Mutating a nanobody against an EF1B exchange domain

The binder covers a surface made mostly of beta strands, where aliphatic side chains lie beside charged ones. It belongs to a TACK group protein containing the guanine nucleotide exchange domain of translation elongation factor EF1B beta/delta. The binder is a 117-residue nanobody, numbered sequentially rather than by an antibody scheme. All structures and binding outcomes here are computed, not measured.

Target sequence: MDMAKMGLIYKINPREPGKETIDSIIYKIKEIAEELGGEFLDYKIEPIAFGLYSVTILVSVDESDEVFPSKFESNISNLGEVSSIENVGMTRL

Starting binder: EVQLVESGGGLVQPGGSLRLSCVGSGRTVSDNVMGWYRQAPGQEPEFLARILRDGTTSYADSVKGRFTISRDLAKSTVYLQMDYLKPEDTAVYYCNAILLERYSDAWGQGTQVTVSS

The two are predicted to dock like this:
């Protein structure tokens, strides 16, 4: 069986500043990725301005799973702590 | 500049062992998800093993139990220990780093492993 995976890279902007908000978002992202059949691999935090940070994440998903991106993005954008989510890249894993 | 350099490849008999090394520049190994891939002529690249920043490892089913990924952060080096080698393992082996802040990845030049009588 072919086990090819795609790495999806998302940039996520929190609605509020603070480490507690980032930690909450990361926790929920990990749960949502797992529930949808993906795997959370990595994240990095980048300061924007005035105590706000953006979060860049890497999730792994089966290359053939055509519905994961839309479902994942929808679930993350519906989190009250999230202002926006954007797919900023992909890589073959 | 991110650089990855593989070494340790060579000719080995079936059933033998090799340990590949991948030296990364600067903080590349400590700061990134690292992986090993291989490519035989006329085939697509094949994922082998991955080690996350927290040390978590994962393996392709084809090599699980025979290959082990590890790292030495003090030496900025990732290893692939390959045991019970088979002719089917003959390929060029590549080290990979996922550069999440750059939305890209980096690759080494590869090292040839040949398993033959």
């Amino acid at each position: 069986m072919d086990m090819a995976k795609m790495g999806l890279i998302y940039k996520i902007n929190p609605r509020e500043p603070g480490k507690e908000t980032i930690d909450s978002i990361i926790y929920k992202i990990k749960e949502i990725a797992e529930e949808l059949g993906g795997e959370f691999l990595d994240y990095k935090i980048e300061p924007i301005a005035f105590g706000l940070y953006s979060v860049t994440i890497l999730v792994s998903v089966d290359e053939s799973d055509e519905v994961f991106p839309s479902k994942f993005e929808s679930n993350i954008s519906n989190l009250g702590e999230v202002s926006s989510i954007e797919n900023v890249g992909m890589t073959r894993l | 500049e991110v650089q990855l350099v593989e070494s340790g490849g060579g000719l080995v008999q079936p059933g033998g062992s090799l340990r590949l090394s991948c030296v990364g520049s600067g903080r590349t190994v400590s700061d990134n998800v690292m992986g090993w891939y291989r490519q035989a002529p006329g085939q697509e690249p094949e994922f082998l093993a991955r080690i996350l920043r927290d040390g978590t490892t994962s393996y392709a089913d084809s090599v699980k139990g025979r290959f082990t990924i590890s790292r030495d952060l003090a030496k900025s080096t990732v290893y692939l220990q390959m045991d019970y080698l088979k002719p089917e393992d003959t390929a060029v082996y590549y080290c990979n780093a996922i550069l999440l802040e750059r939305y890209s990845d980096a690759w080494g030049q590869g090292t040839q492993v040949t398993v033959s009588s």

Each mutant is made from the parent, meaning the best design so far, and every mutation is in the binder.

1. The mutant with Arg53 to Tyr and Leu100 to Trp is predicted to bind far less tightly than the parent. In the parent, Arg53 of CDR2 forms a salt bridge with target Asp42, while Leu100 of CDR3 nestles among target Ile9, Asp42 through Lys44, and Thr56 through Leu58. The mutant has no reliable placement on the target. Lost charge and added bulk are both plausible causes.

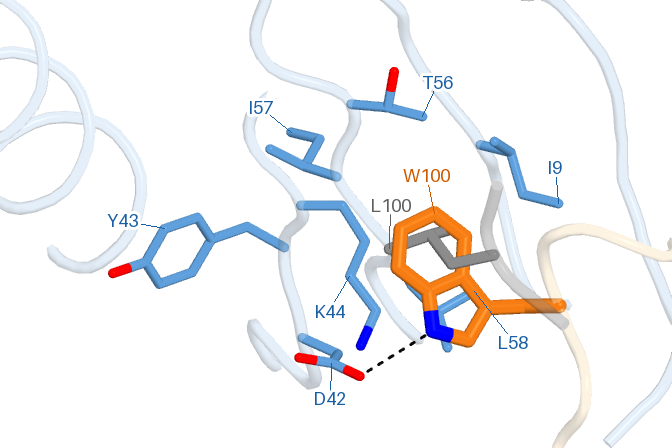
Leu100 to Trp, with the old side chain gray, the new one orange, and target residues including Ile9, Tyr43 and Leu58 blue. In every panel, a dashed line is a polar contact in that particular model; the discussion ignores those that don't recur across predictions.

2. The mutant with Leu52 to Glu, Leu100 to Val and Tyr103 to Glu, modelled with the target, seems a much weaker binder. The parent's Leu52 rests against target Leu41, and its Tyr103 against target Ile9 and Val88. No convincing complex emerges, perhaps because carboxylates suit these nonpolar partners poorly and valine has a shorter reach.

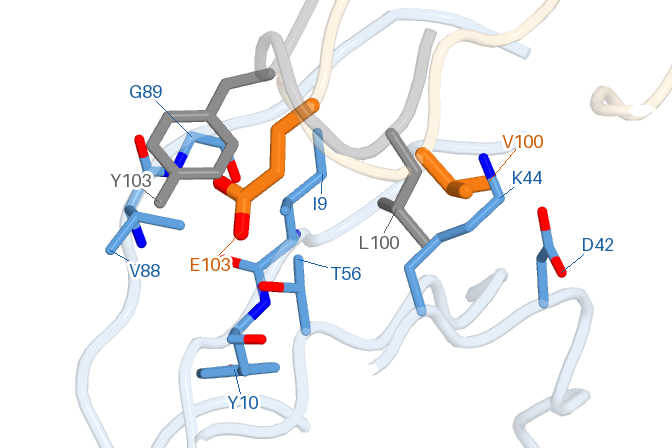
Leu100 to Val and Tyr103 to Glu, laid onto the parent's pose, near target Ile9, Thr56 and Val88.

3. When you put Arg50 to Ser, Leu52 to Met and Leu100 to Tyr into the binder, predicted affinity falls sharply. Arg50 reaches target Leu93 in the parent. Serine may be too short for that, and tyrosine too large for the leucine site, but the mutant's position is too uncertain to show either.

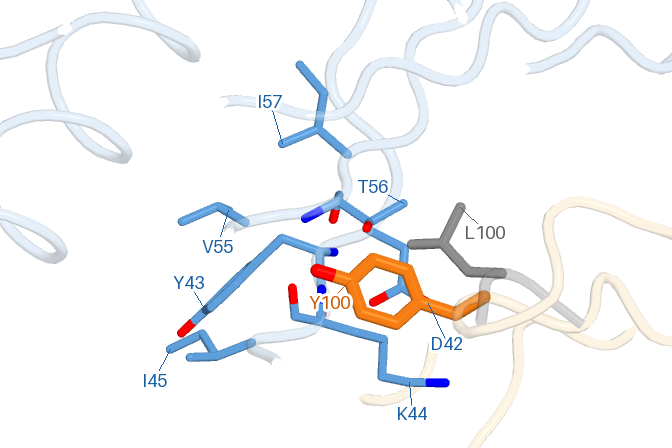
Leu100 to Tyr, overlaid on the parent's pose, beside target Tyr43, Lys44 and Thr56.

4. The mutant with Arg53 to Asn, Leu100 to Thr and Glu101 to Lys is expected to bind much less tightly than the parent. It gives up the side chains that form salt bridges with target Asp42 and Lys44, and finds no dependable binding mode. The new Lys101 could also repel target Lys44.

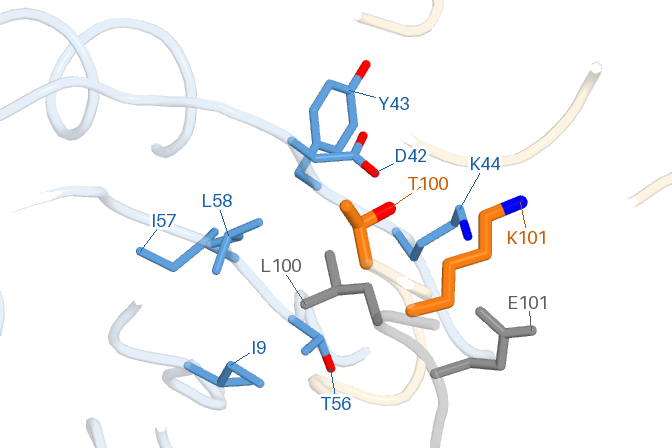
Leu100 to Thr and Glu101 to Lys, placed on the parent's pose, near target Asp42, Lys44 and Leu58.

5. Modelled in complex, the mutant with Val29 to Ile, Thr57 to Ile and Ile98 to Leu appears far weaker. Binder positions 29 and 57 make no consistent contact before or after. Leu98 keeps target Leu58 and adds Leu93, but binder Arg50 loses Leu93, and binder Asp31 loses its backbone hydrogen bond to target Lys44. This suggests a shift in how the loops sit.

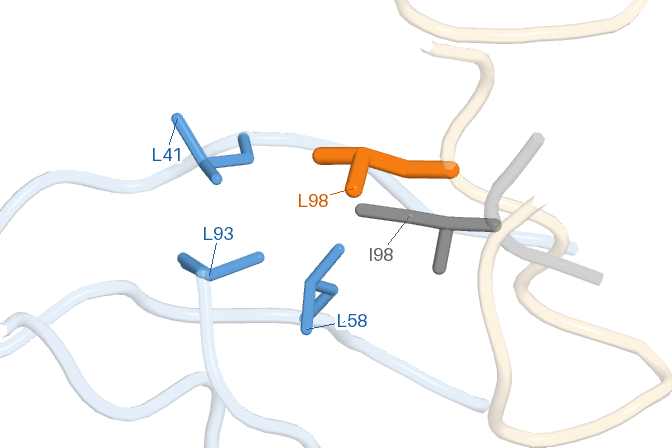
Ile98 to Leu with target Leu41, Leu58 and Leu93.

6. With Val33 to Lys, Arg53 to Glu and Tyr103 to Leu, computed affinity drops steeply. The parent's Val33 and Arg53 both lie against target Asp42, so Glu53 would turn an attractive charge pair into a repulsive one. That remains an inference, since the mutant cannot be placed reliably.

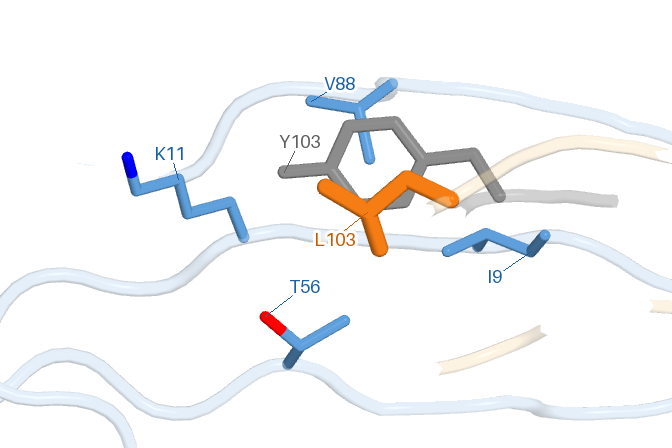
Tyr103 to Leu near target Ile9, Lys11 and Val88.

7. The mutant with Val33 to Ile, Arg53 to Lys and Tyr103 to Leu is predicted to bind far less tightly than the parent. Ile33 adds contact with target Leu41, and Leu103 retains target Ile9 and Val88. Lys53 keeps the salt bridge to target Asp42 but loses contact with Lys44 and the hydrogen bond to the Tyr43 backbone. These modest differences do not fully explain so large a fall.

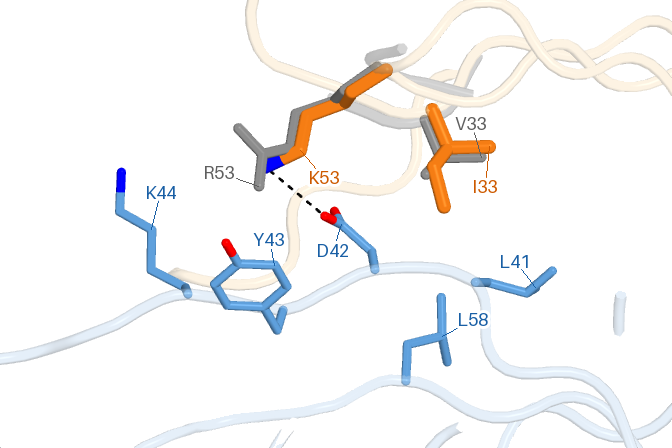
Arg53 to Lys and Val33 to Ile along target Leu41 through Lys44.

8. The mutant with Leu52 to Ser, Arg53 to Lys and Leu100 to Thr looks much weaker when modelled. Two leucines that cover target Leu41 and the area around Leu58 give way to small hydroxyl-bearing residues. Lost hydrophobic contact may be why no clear complex forms.

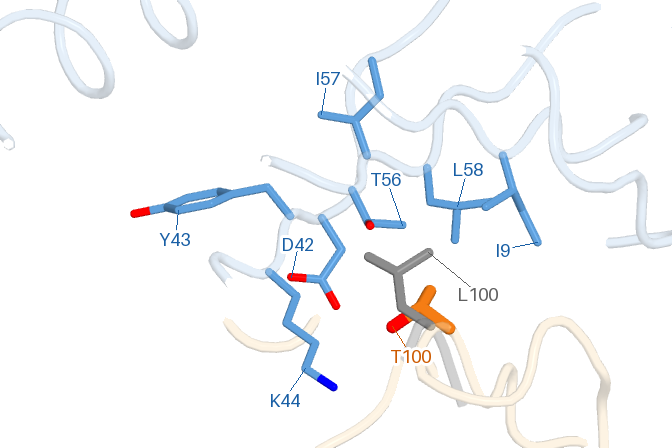
Leu100 to Thr among target Asp42, Tyr43, Thr56 and Leu58.

9. When Asp31 to Glu, Asn32 to Asp and Leu52 to Arg go in, predicted affinity falls a long way. In the parent's CDR1, Asp31 makes a backbone hydrogen bond to target Lys44 and Asn32 only grazes it. The mutant's placement is unresolved, so a disturbed CDR1 cannot be distinguished from lost packing on target Leu41.

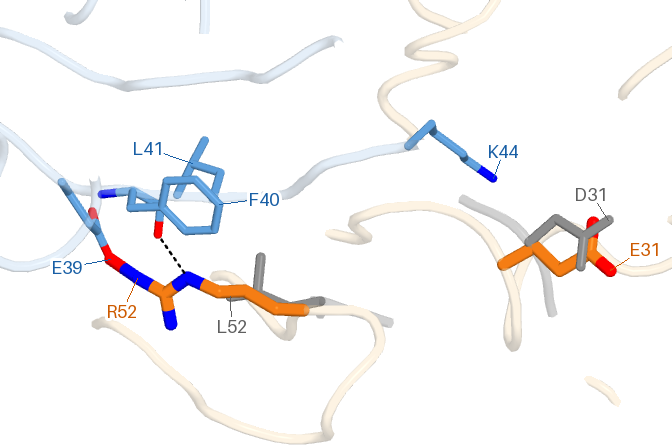
Leu52 to Arg and Asp31 to Glu with target Glu39, Leu41 and Lys44.

10. The mutant with Val29 to Ile, Asn32 to His and Ile98 to Leu is computed to bind much less tightly than the parent. Of the original residues, only Ile98 makes substantial contact, with target Leu58. No trustworthy complex results, and the old contacts offer little explanation.

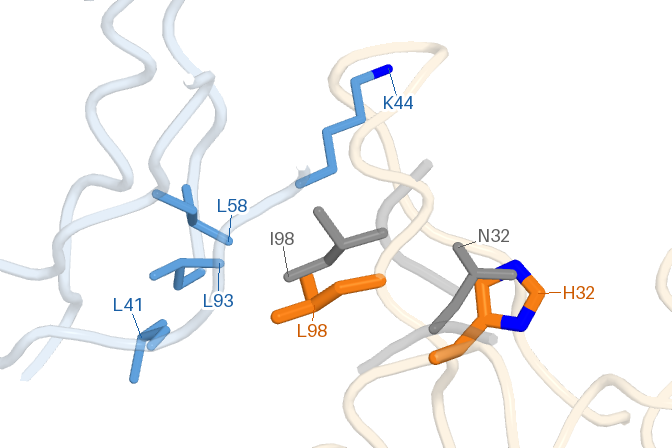
Ile98 to Leu and Asn32 to His with target Lys44, Leu58 and Leu93.

11. Modelled against the target, the mutant with Arg53 to His, Tyr103 to Gln and Asp105 to Tyr seems far weaker. The mutations put at risk, respectively, the salt bridge to target Asp42, the packing on Ile9 and Val88, and a hydrogen bond to Thr91. With no settled orientation, their effects cannot be separated.

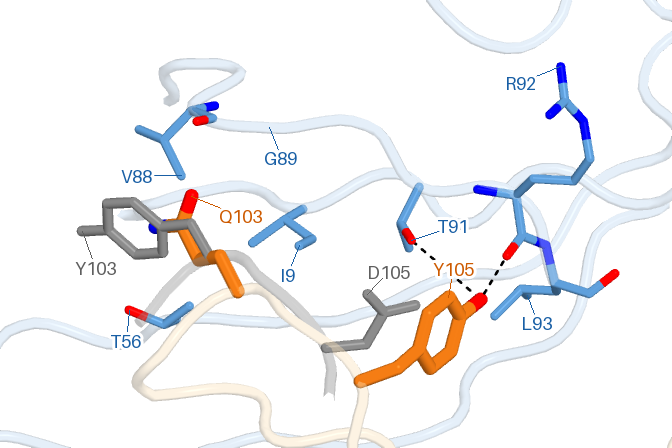
Tyr103 to Gln and Asp105 to Tyr near target Ile9, Val88 and Thr91.

12. When you put just Val29 to Ile and Ile98 to Leu into the binder, predicted affinity falls sharply. Leu98 again adds target Leu93, while binder Arg50 trades Leu93 for target Leu41 and binder Glu101 loses its salt bridge to target Lys44. Ile29 has no lasting contact, so any effect it has is probably indirect. This pair causes a large loss even without the third mutations of mutants 5 and 10.

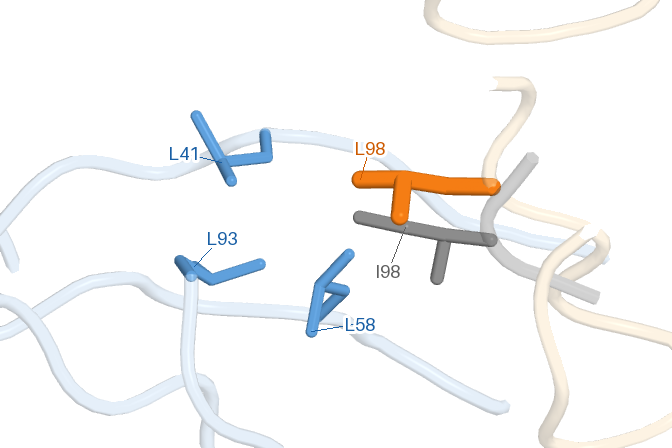
Ile98 to Leu beside target Leu41, Leu58 and Leu93.

13. The mutant with Arg53 to Lys and Leu100 to Ile is predicted to bind more tightly than the parent. Lys53 loses contact with target Lys44 but keeps the Asp42 salt bridge and, unlike in mutant 7, the Tyr43 backbone hydrogen bond. Ile100 retains all of leucine's target contacts except Ile9, and binder Glu101 now also packs against target Lys44. Keeping charge and hydrophobic volume while changing shape may allow a better fit. This mutant becomes the parent.

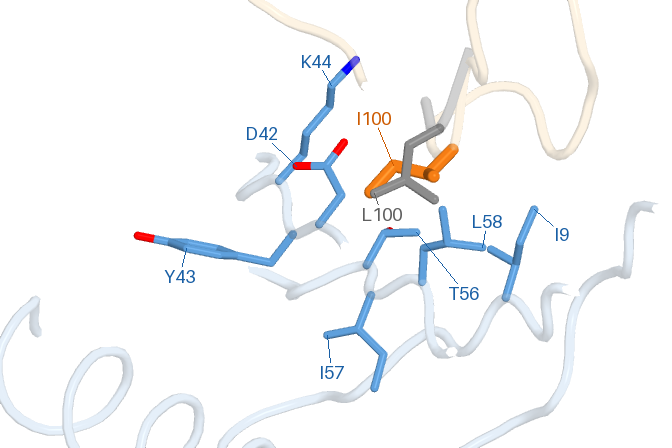
Leu100 to Ile among target Asp42, Lys44, Thr56 and Leu58.

14. The mutant with Ile98 to Leu, Tyr103 to Val and Asp105 to Gln, modelled with the target, seems a stronger binder. Leu98 adds target Leu93, and Val103 keeps target Ile9 while exchanging Val88 for Gly89. Gln105 preserves the hydrogen bond to target Thr91 and adds one to the Arg92 backbone, plausibly through its longer reach. Elsewhere, binder Arg50 switches from target Leu93 to Leu41, Asp31 loses its backbone bond, and Ile100 loses target Ile57. All three mutations carry forward, though none can be credited alone.

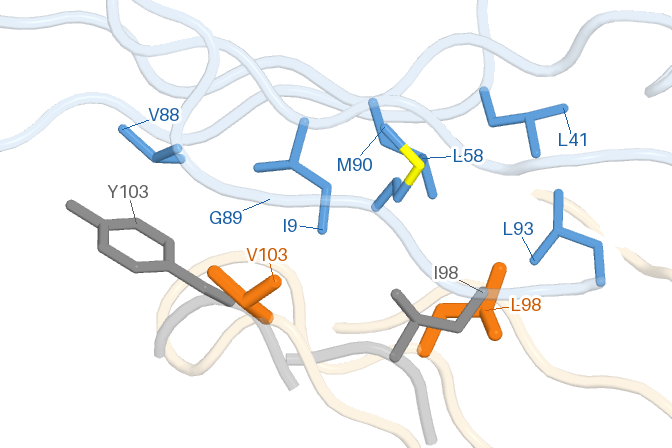
Tyr103 to Val and Ile98 to Leu with target Ile9, Leu58, Gly89 and Leu93.

15. With the reversions Lys53 to Arg and Ile100 to Leu, expected affinity falls. Leu100 regains target Ile9, and the hydrogen bond to target Lys44 passes from binder Asn32 to the Asp31 backbone. Arg53 keeps lysine's contacts but brings its positive charge near target Lys44, a possible penalty. The Lys53 and Ile100 pair, now favored in two backgrounds, stays.

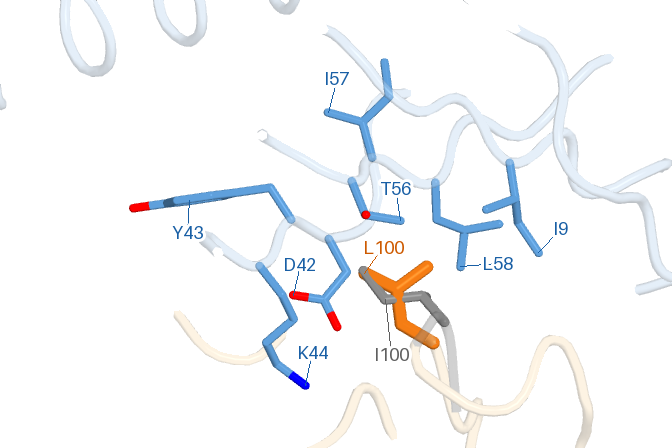
Ile100 to Leu near target Ile9, Tyr43 and Leu58.

16. The mutant with Asp31 to Asn and Leu52 to Arg is predicted to bind less tightly than the parent. Residue 31 only brushes target Asp42 and Lys44 in either form. Arg52 replaces packing on target Leu41 with a salt bridge to target Glu39, which apparently does not repay the lost hydrophobic contact.

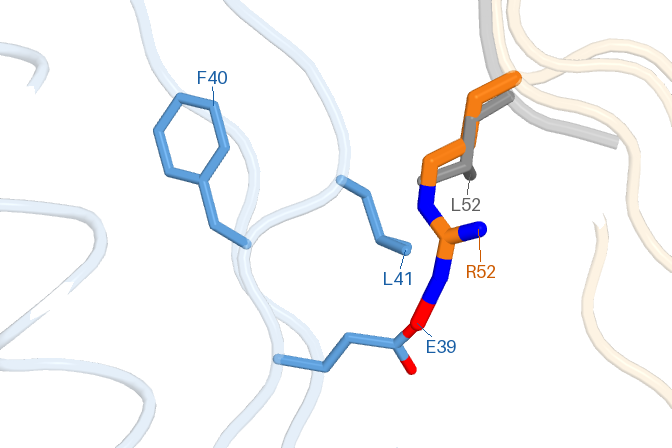
Leu52 to Arg beside target Glu39, Phe40 and Leu41.

17. Modelled in complex, the mutant with Asp31 to Ser, Arg50 to Lys and Ile100 to Asn appears much weaker. In the parent, Asp31 makes only glancing contact and Arg50 leans on target Leu41, whereas Ile100 spans two target strands. A polar amide at position 100 is the likeliest cause, but the mutant has no reliable structure to support this.

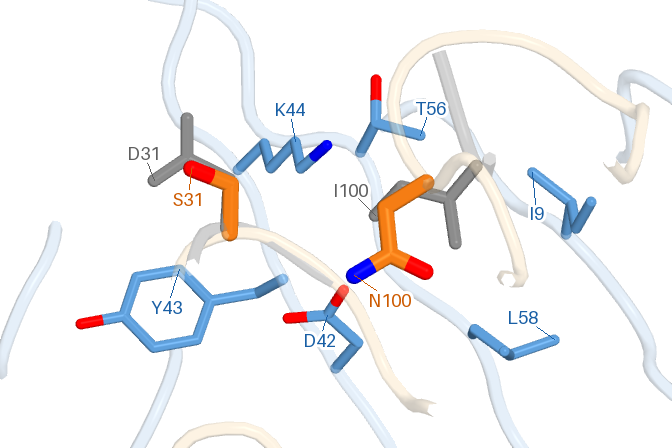
Ile100 to Asn and Asp31 to Ser, laid onto the parent's pose, near target Asp42, Lys44 and Leu58.

18. When you put Ser30 to Arg, Leu98 to Ile and Leu99 to Ile into the binder, predicted affinity rises. Ile98 keeps target Leu58 and Leu93, and positions 30 and 99 have no persistent contact before or after. Binder Asp31 recovers its backbone bond to target Lys44, and Glu101 gains packing on that lysine. The mutated residues' own contacts do not explain the gain, which may come from loop shape. All three mutations are kept.

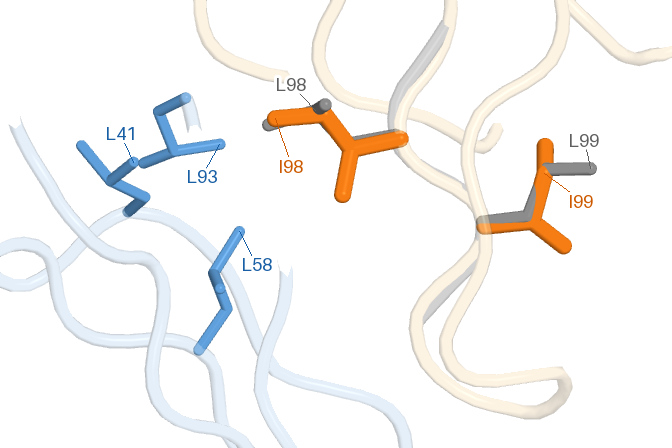
Leu98 to Ile and Leu99 to Ile with target Leu41, Leu58 and Leu93.

Mutant 18 is the best design overall, with a confidently modelled interface and far better predicted binding than the start. Its net mutations are Ser30 to Arg, Arg53 to Lys, Leu99 to Ile, Leu100 to Ile, Tyr103 to Val and Asp105 to Gln.

Final binder: EVQLVESGGGLVQPGGSLRLSCVGSGRTVRDNVMGWYRQAPGQEPEFLARILKDGTTSYADSVKGRFTISRDLAKSTVYLQMDYLKPEDTAVYYCNAIIIERVSQAWGQGTQVTVSS

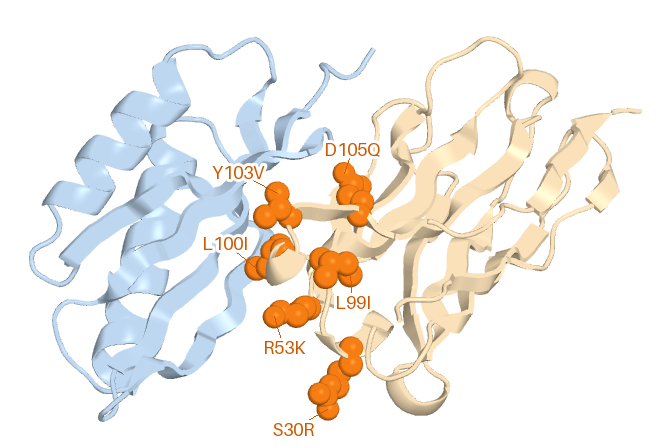
The whole final complex, with the target pale blue, the binder pale orange, and side chains that differ from the start as orange spheres.

On this target, the predictions favor aliphatic side chains laid across the strands. Binder Ile100 makes the broadest contact, covering target Asp42 through Lys44 and Thr56 through Leu58. Around it, Ile98 meets target Leu58 and Leu93, Val103 meets target Ile9, Val88 and Gly89, and Leu52 meets target Leu41. Binder Val33 and framework Tyr37 add packing on target Asp42 and Leu93, respectively.

They also favor matched polar partners around that patch. Position 53 suits a positive charge facing target Asp42, best as lysine alongside Ile100. Target Lys44 is held by the binder's acidic Glu101 and by hydrogen bonds from Asn32 and the Asp31 backbone, while binder Gln105 bonds to target Thr91 and the Arg92 backbone.

The predictions disfavor mutants with aromatic, polar or smaller residues at 100, charged or small polar residues at 52, no positive charge at 53, or Ile29 together with Leu98. Every mutant carries several mutations, so these preferences are inferred from combinations, and even a conservative mutation can fare differently in different company.